The site on RelE, an mRNA-degrading toxin from Pseudonocardiaceae, poses a mixed chemical problem. Its strands expose hydrophobic side chains alongside acidic and basic ones, and its loops offer both nonpolar surface and hydrogen-bonding groups. A binder has to cover the greasy parts without burying the polar ones unpaired.

Target sequence: MYDITTDGEVEAQIDALPAELLPYLAQLFDVLELVPWNSDPYNEALPGGIMRKLLFGPTGRTAEAIFLIVEDQQRVDILRITWIHGTVNFPV

Starting minibinder, 85 residues: PSKEVREQALFIYKALYRLLSNYEKGETSAAIVKALVGYSIEFLKYYGIGPEVLEALKELYEIMEKRLPTNEEAEKVKEVLRKYI

Structure prediction before any mutation:
Amino acid sequence: MYDITTDGEVEAQIDALPAELLPYLAQLFDVLELVPWNSDPYNEALPGGIMRKLLFGPTGRTAEAIFLIVEDQQRVDILRITWIHGTVNFPV
Amino acid sequence: PSKEVREQALFIYKALYRLLSNYEKGETSAAIVKALVGYSIEFLKYYGIGPEVLEALKELYEIMEKRLPTNEEAEKVKEVLRKYI
Repeated sequence: MYDITTDGEVEAQIDALPAELLPYLAQLFDVLELVPWNSDPYNEALPGGIMRKLLFGPTGRTAEAIFLIVEDQQRVDILRITWIHGTVNFPV
Repeated sequence: PSKEVREQALFIYKALYRLLSNYEKGETSAAIVKALVGYSIEFLKYYGIGPEVLEALKELYEIMEKRLPTNEEAEKVKEVLRKYI
């Protein structure tokens, strides 16, 4: 079972999420505590790399977590949490 | 390098800067910093980019294989990173 760590910047990012996303973030953390490798590599050219990403959120609201798996310490360090407006056609 | 790779490098530089700052404050462990430094070295080597950053990270990694880095050593790396953030 992995310990999840955050810093002040990530806590601020969590605080900025729509409240609707918070139950999905809790479910994401459950996944990270148990099976963090069941995730996508941050960069596809480094598929076994320890920097990973996962999407979360309900239909119509998608967020992304980027995290680091430190296997020797049994820790998952969250690097960034951002949300993406909707699932369709928002320009950047 | 592609736009995607440049954006990923920028993210990695900012993450390194923040983790080194947290390390200096005693808010994150050397093990987490070393893990990200190692990943970043492999990323930069694979794409052949960021030679100044790559050199600074290699020097820090060599230190971290032997002992905990000092705050001054962390600041030296952060100074290089700041040029590219």

The binder met the target with its first two helices. All structures and outcomes here were computed, so better and worse describe predictions, not measured affinities. Each variant was made from the baseline, the best design up to that point, and compared with it.

## Variant 1: Gln8Arg/Leu36Pro/Tyr46Arg

Binder Gln8, in helix 1, hydrogen-bonded to target Asn43 and the backbone of Tyr42. In helix 2, Leu36 lay against target Leu68, and Tyr46 against target Ala45. With all three replaced, the design ranked far worse and could not be placed reliably on the target. Proline may have disrupted helix 2, though its effect was not isolated.

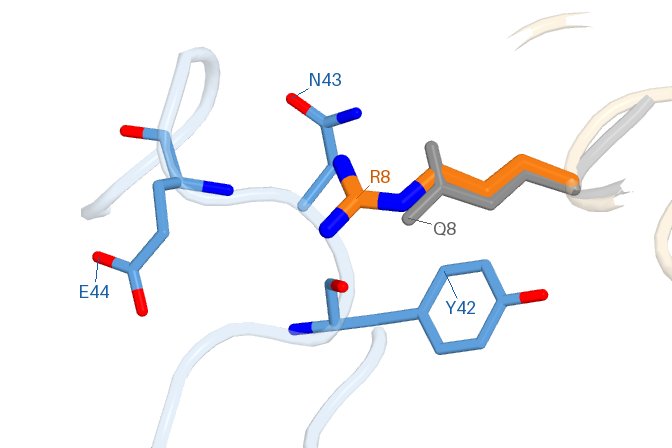
Gln8Arg overlaid on the earlier design's pose near target Tyr42, Asn43 and Glu44, with the old side chain gray, the new one orange and target residues blue. Throughout, dashed lines are the polar contacts of just the one model drawn; the text follows the consensus of the predictions, so the two can differ.

## Variant 2: Ile63Lys/Lys66Glu/Glu79Lys

Binder Ile63 and Lys66 in helix 3, and Glu79 in helix 4, had no persistent contact with the target. Predicted affinity rose, and this variant became the baseline. The new side chains also stayed off the interface, so contacts did not explain the gain, and no single replacement could be credited.

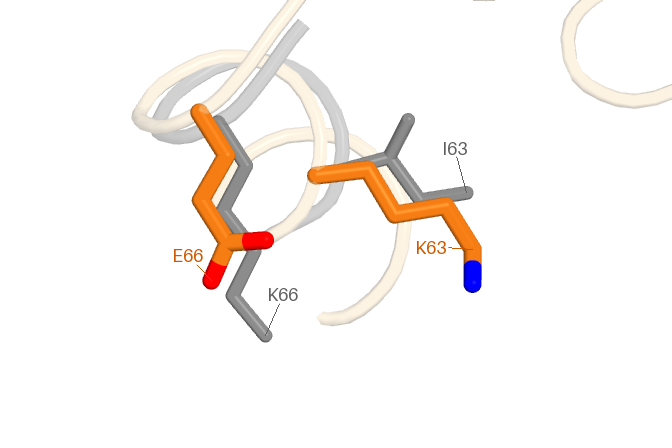
Ile63Lys and Lys66Glu, with no target residue near enough to draw.

## Variant 3: Phe11Trp

Binder Phe11, in helix 1, nestled among target Tyr42, Met51, Ile66, Leu79 and Arg80. The tryptophan variant was predicted to bind far more weakly, and no dependable complex emerged. The larger indole ring probably did not fit a pocket that accommodated a phenyl ring.

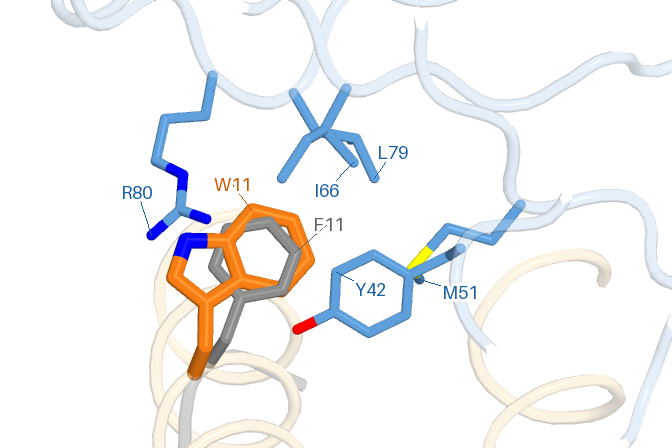
Phe11Trp with target Tyr42, Met51, Ile66, Leu79 and Arg80.

## Variant 4: Gln8Glu/Thr28Val/Tyr47Asn

Binder Gln8 and Tyr47 both hydrogen-bonded to target Asn43, while Thr28, in a binder loop, had no regular partner. The result was a large predicted loss, with the binder's placement uncertain. Glutamate lacks glutamine's hydrogen-bond donor and asparagine lacks tyrosine's reach, so together they may have loosened the hold on the target loop.

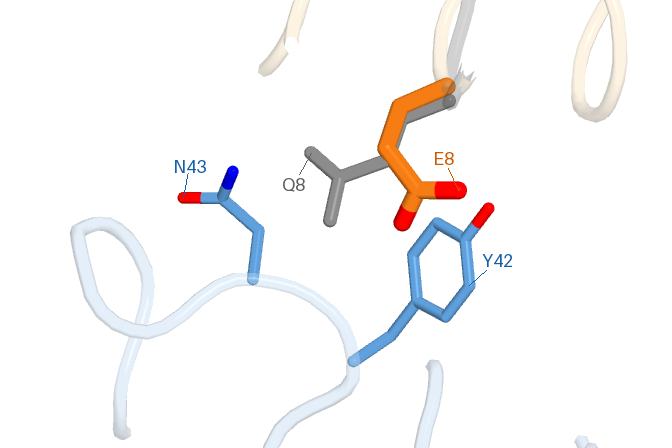
Gln8Glu overlaid on the earlier pose, beside target Tyr42 and Asn43.

## Variant 5: Arg18Gln

From helix 1, binder Arg18 formed salt bridges with target Asp7 and Glu9 and a hydrogen bond to the backbone of Leu79. Predicted affinity fell with glutamine in its place. The new residue only grazed the two acids, suggesting that a shorter, neutral side chain could not substitute for arginine's charge and reach.

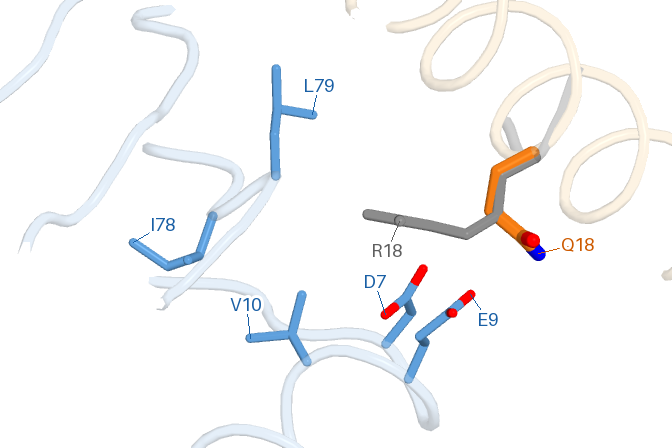
Arg18Gln with target Asp7, Glu9 and Leu79.

## Variant 6: Arg18Leu/Ile32Met/Phe43Glu

Binder Arg18 paired with the target's acids. In helix 2, Ile32 rested on target Arg75 and Asp77, and Phe43 on target Asn43 and Leu46. This combination was far less likely to bind, by the model. Leu18 now met target Asp77, Met32 met target Ile50 and Glu71, and Glu43 hydrogen-bonded to target Asn43, while binder Gln8 lost its hydrogen bonds. The changed partners suggested that the whole binder had shifted.

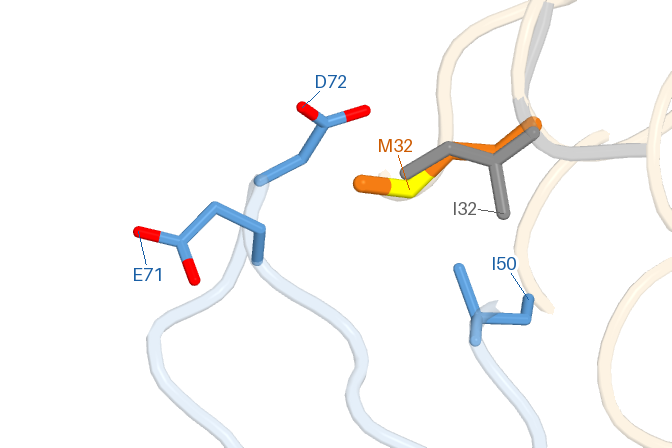
Ile32Met near target Ile50, Glu71 and Asp72, with the old binder overlaid on the new pose.

## Variant 7: Gln8Glu/Ile32Val/Tyr46Glu

Binder Gln8 engaged target Tyr42 and Asn43, Ile32 touched target Arg75 and Asp77, and Tyr46 covered target Ala45. Predicted affinity fell steeply. Val32 kept the same partners, but Glu46 scarcely reached Ala45, and binder Phe43 left target Asn43. Glu8 still bonded to Asn43 but no longer to the Tyr42 backbone, plausibly because a carboxylate cannot donate a hydrogen bond. Any of these changes could have contributed.

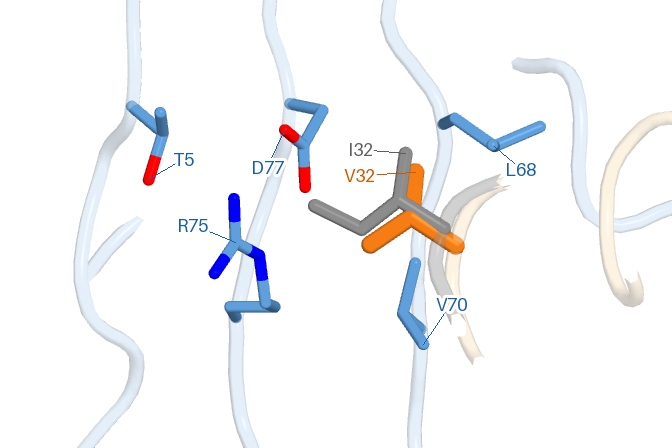
Ile32Val with target Val70, Arg75 and Asp77.

## Variant 8: Ala35Trp

The methyl group of binder Ala35, in helix 2, sat against target Val70. Tryptophan here ranked far worse. It lay on target Ile50 instead, which binder Tyr39 ceased to touch, while binder Ile32 picked up Val70. The bulky ring probably could not fit where the helix approached the strand, and displaced neighboring packing.

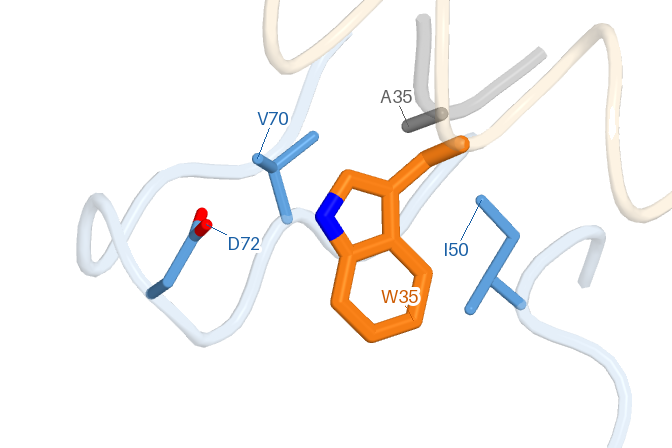
Ala35Trp with target Ile50, Val70 and Asp72.

## Variant 9: Tyr39Val

Binder Tyr39, in helix 2, spread across target Leu46, Gly49, Ile50 and Met51. Replacing it with valine brought a large predicted loss. Val39 retained Ile50 and Met51 but missed Leu46 and Gly49, so the short, branched side chain apparently covered too little of the target loop.

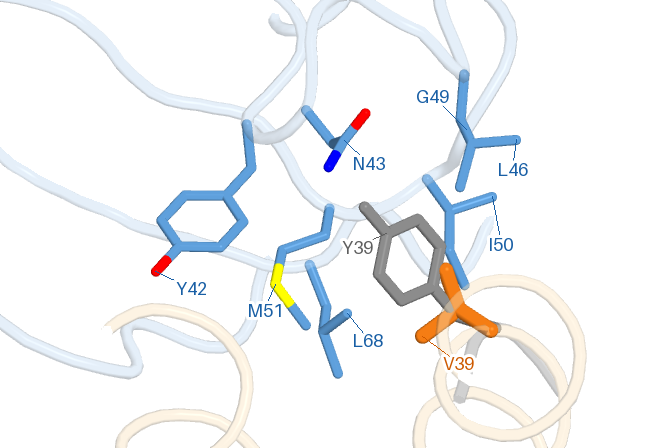
Tyr39Val with target Leu46, Gly49, Ile50 and Met51.

## Variant 10: Gln8Met/Leu36Ala/Tyr39Phe

In the baseline, binder Gln8 bonded to target Tyr42 and Asn43, Leu36 met target Leu68, and Tyr39 lay along the loop leading to target Met51. The variant was predicted to bind much more weakly and had no trustworthy pose. Losing the amide at position 8 and the bulk at 36 were plausible causes, but neither could be separated from removal of the tyrosine hydroxyl.

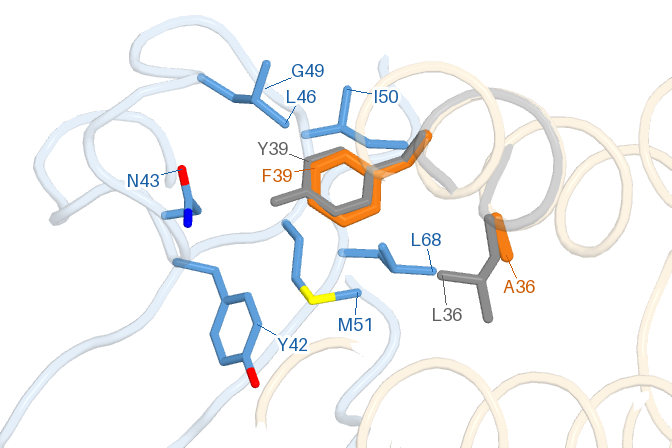
Tyr39Phe and Leu36Ala overlaid on the earlier pose, near target Leu46, Ile50, Met51 and Leu68.

## Variant 11: Ala35Ile/Tyr39Phe/Tyr47Leu

These replacements all lay in binder helix 2, where Ala35 touched target Val70, Tyr39 covered the loop around target Ile50, and Tyr47 bonded to target Asn43. The design ranked far worse, and its binding geometry was unresolved. Crowding by isoleucine and leucine's inability to hydrogen-bond may both have mattered; the role of Phe39 again remained unclear.

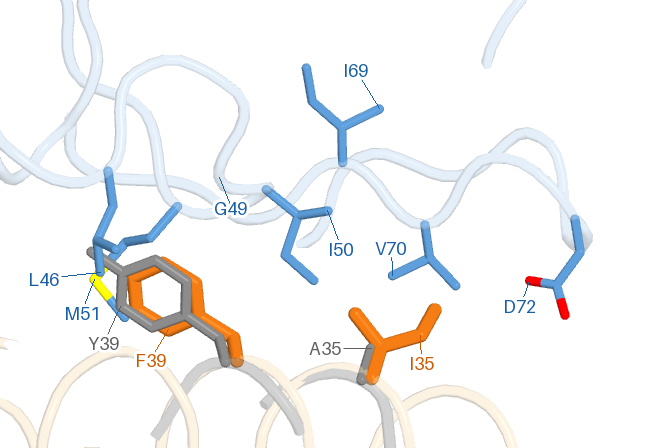
Tyr39Phe and Ala35Ile overlaid on the earlier pose, near target Leu46, Ile50, Met51 and Val70.

## Variant 12: Ile12Val

Binder Ile12, in helix 1, made only glancing contact with target Tyr42 and Met51 in the baseline. Shortening it by one carbon made predicted affinity fall sharply. Val12 still brushed Met51, and binder Ile32 gained contact with target Val70. These small differences did not account for so large a loss.

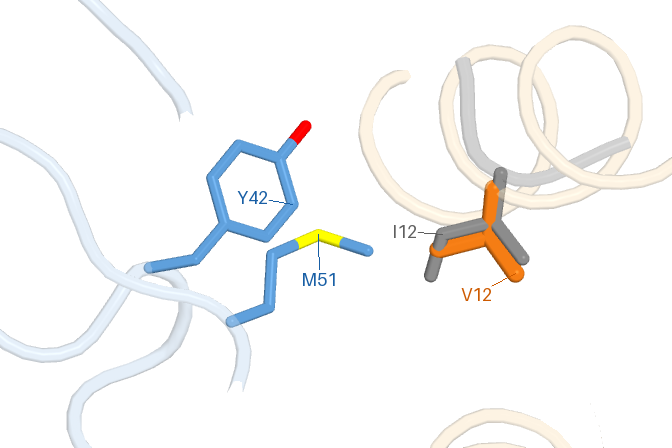
Ile12Val with target Tyr42 and Met51.

## Variant 13: Phe11Gln

Glutamine replaced the binder ring that sat among target Tyr42, Met51, Ile66, Leu79 and Arg80. By the model, binding became far less likely. Gln11 hydrogen-bonded to Arg80 and lay against it, but lost the rest of the pocket. Elsewhere, binder Ile12 gained target Tyr42, Ile32 gained target Val70, and Tyr39 lost target Ile50. A polar bond seemed poor compensation for the missing hydrophobic packing.

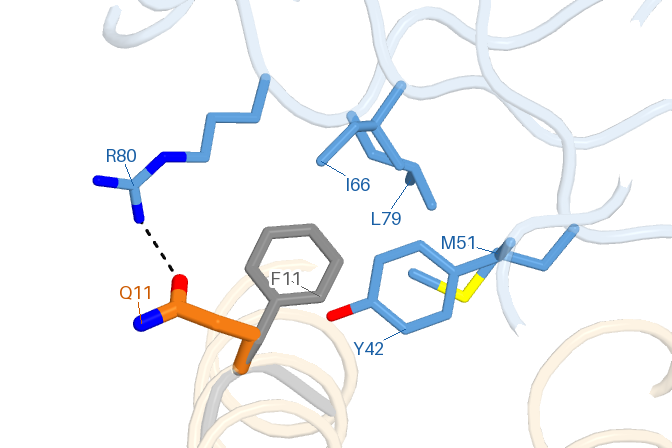
Phe11Gln with target Tyr42, Met51, Ile66, Leu79 and Arg80.

## Variant 14: Gln8Tyr/Arg18Glu/Tyr46Phe

Binder Gln8 bonded to target Tyr42 and Asn43, Arg18 bridged target Asp7 and Glu9, and Tyr46 touched target Ala45. A large predicted loss followed, with no credible arrangement of the complex. Repulsion between Glu18 and the target's acids was a likely contributor, although the other replacements may have added to it.

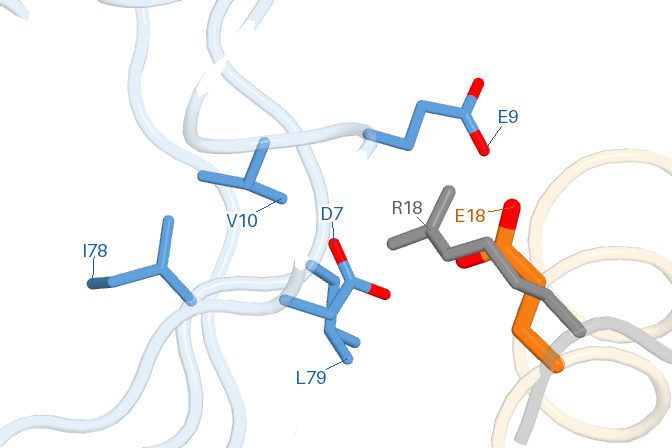
Arg18Glu with target Asp7, Glu9 and Leu79.

## Variant 15: Gln8Tyr/Arg18Thr/Leu36Trp

This variant altered binder Gln8 at the target's Asn43 loop, Arg18 at the acidic pair, and Leu36 over target Leu68. It ranked far worse and could not be positioned with confidence. Threonine cannot form salt bridges, and the two larger aromatic side chains may have crowded the interface.

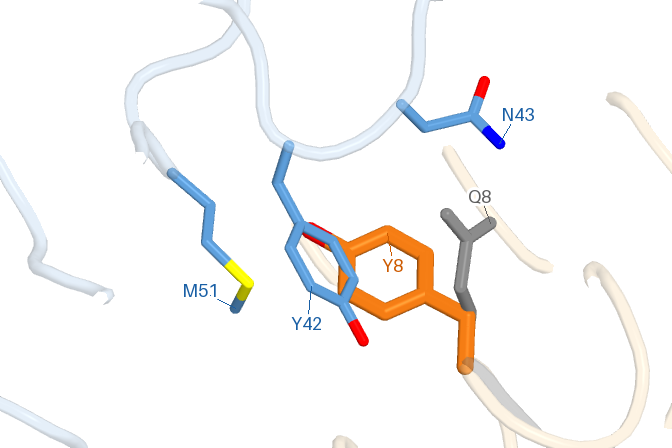
Gln8Tyr overlaid on the earlier pose, near target Tyr42, Asn43 and Met51.

## Variant 16: Phe11Tyr/Asn22Glu/Phe43Ile

Binder Phe11 occupied the pocket by target Met51, Asn22 in helix 1 hydrogen-bonded to target Asp7, and Phe43 leaned on target Asn43 and Leu46. Predicted affinity fell a long way, leaving no reliable contacts to inspect. A hydroxyl in a largely nonpolar pocket, an acid beside Asp7 and reduced loop coverage were all possible reasons.

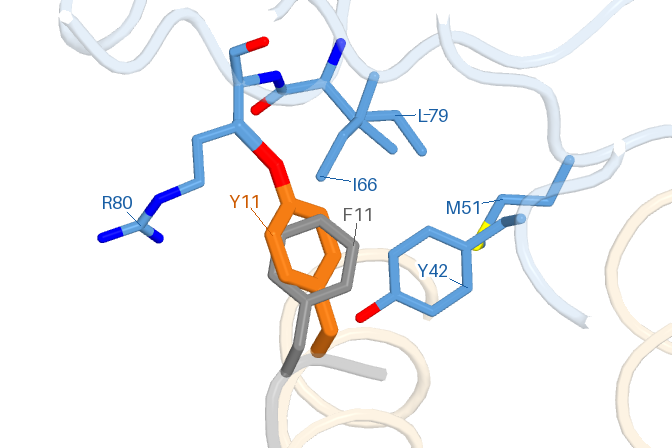
Phe11Tyr with target Tyr42, Met51, Ile66, Leu79 and Arg80.

## Variant 17: Leu20Met

Binder Leu20 belonged to helix 1 and had no lasting contact with the target. The methionine variant was predicted to bind more tightly and became the baseline. Met20 had no regular target partner either, so contacts left the gain unexplained. A subtle change in the binder's own packing was one possibility.

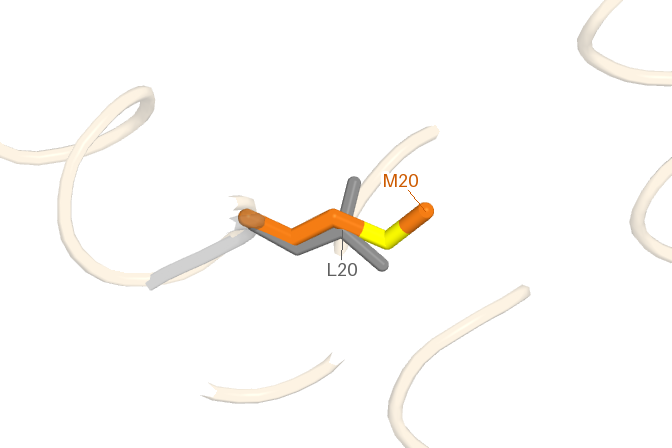
Leu20Met, with no target residue near enough to draw.

## Variant 18: Tyr39Trp

In the new baseline, binder Tyr39 still covered target Leu46, Gly49, Ile50 and Met51. Tryptophan produced a large predicted loss. It kept those partners and added target Tyr42 and Asn43, but binder Phe11 lost target Leu79, and binder Ala35 lost target Val70. The bigger ring may have gained its local contacts by levering the helices away from the strands.

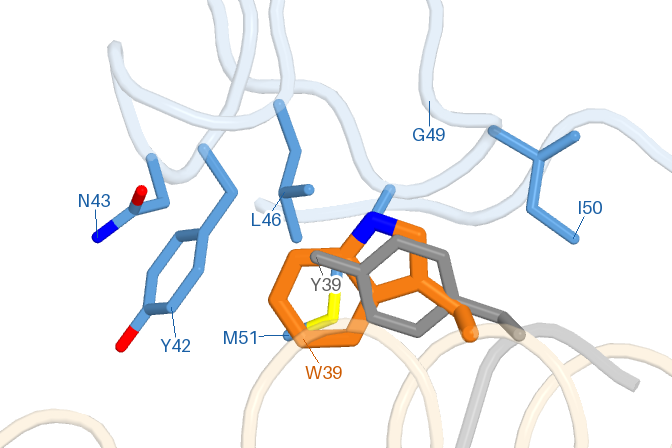
Tyr39Trp with target Tyr42, Asn43, Leu46, Gly49, Ile50 and Met51.

## Variant 19: Leu36Glu

Binder Leu36 made a hydrophobic contact with Leu68 on a target strand. With glutamate there, the design was far less likely to bind, by the model, and no convincing pose was found. Burying a charge against leucine was probably too costly.

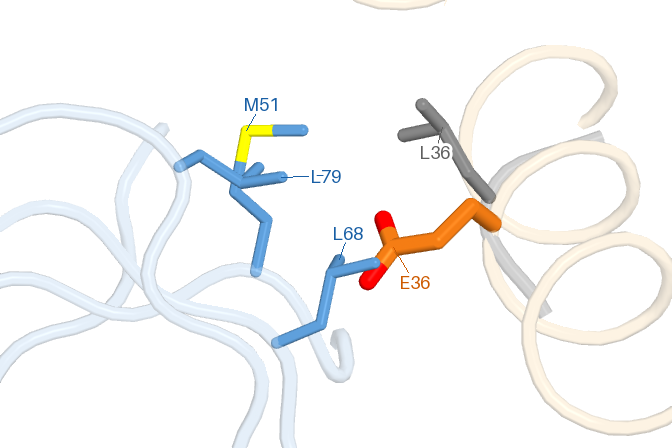
Leu36Glu overlaid on the earlier pose, near target Met51, Leu68 and Leu79.

## The resulting design

Variant 17 was the best overall. It carried Leu20Met/Ile63Lys/Lys66Glu/Glu79Lys and ranked far better than the start. Its confidently predicted interface largely matched the original, although binder Leu19 now rested on target Leu79 and binder Ile12 was no longer a firm contact.

Final sequence: PSKEVREQALFIYKALYRLMSNYEKGETSAAIVKALVGYSIEFLKYYGIGPEVLEALKELYEKMEERLPTNEEAEKVKKVLRKYI

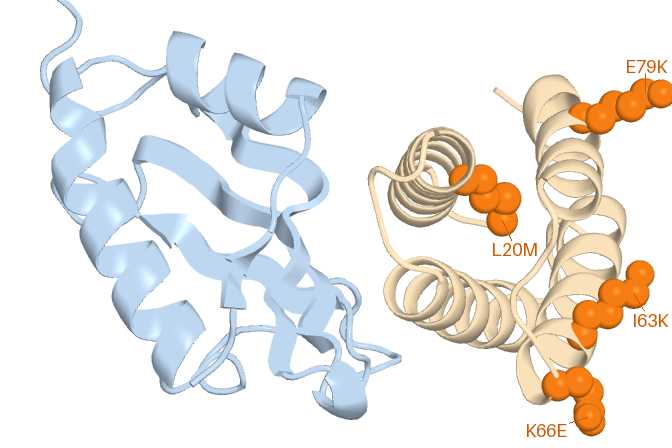
The final complex, with the target pale blue, the binder pale orange and side chains that differ from the start as orange spheres.

## What the predictions favored

On binder helix 1, the predictions favored phenylalanine at 11 for the pocket around target Met51, Ile66 and Leu79, over both a larger ring and a polar side chain. They favored arginine at 18 opposite target Asp7 and Glu9, and isoleucine over valine at 12. On helix 2, they preferred a small residue at 35 against target Val70, a nonpolar leucine at 36 against target Leu68, and tyrosine at 39, where valine seemed too small and tryptophan too large.

Binder Gln8, Asn22 and Tyr47 supplied hydrogen bonds, and Ile32, Phe43 and Tyr46 added packing, but these were replaced only in combinations, so their individual importance remained uncertain.

Overall, the predictions favored preserving this face and avoiding extra bulk, lost hydrophobic coverage, and acids placed against nonpolar or acidic target residues. Both predicted gains came from positions outside the direct interface.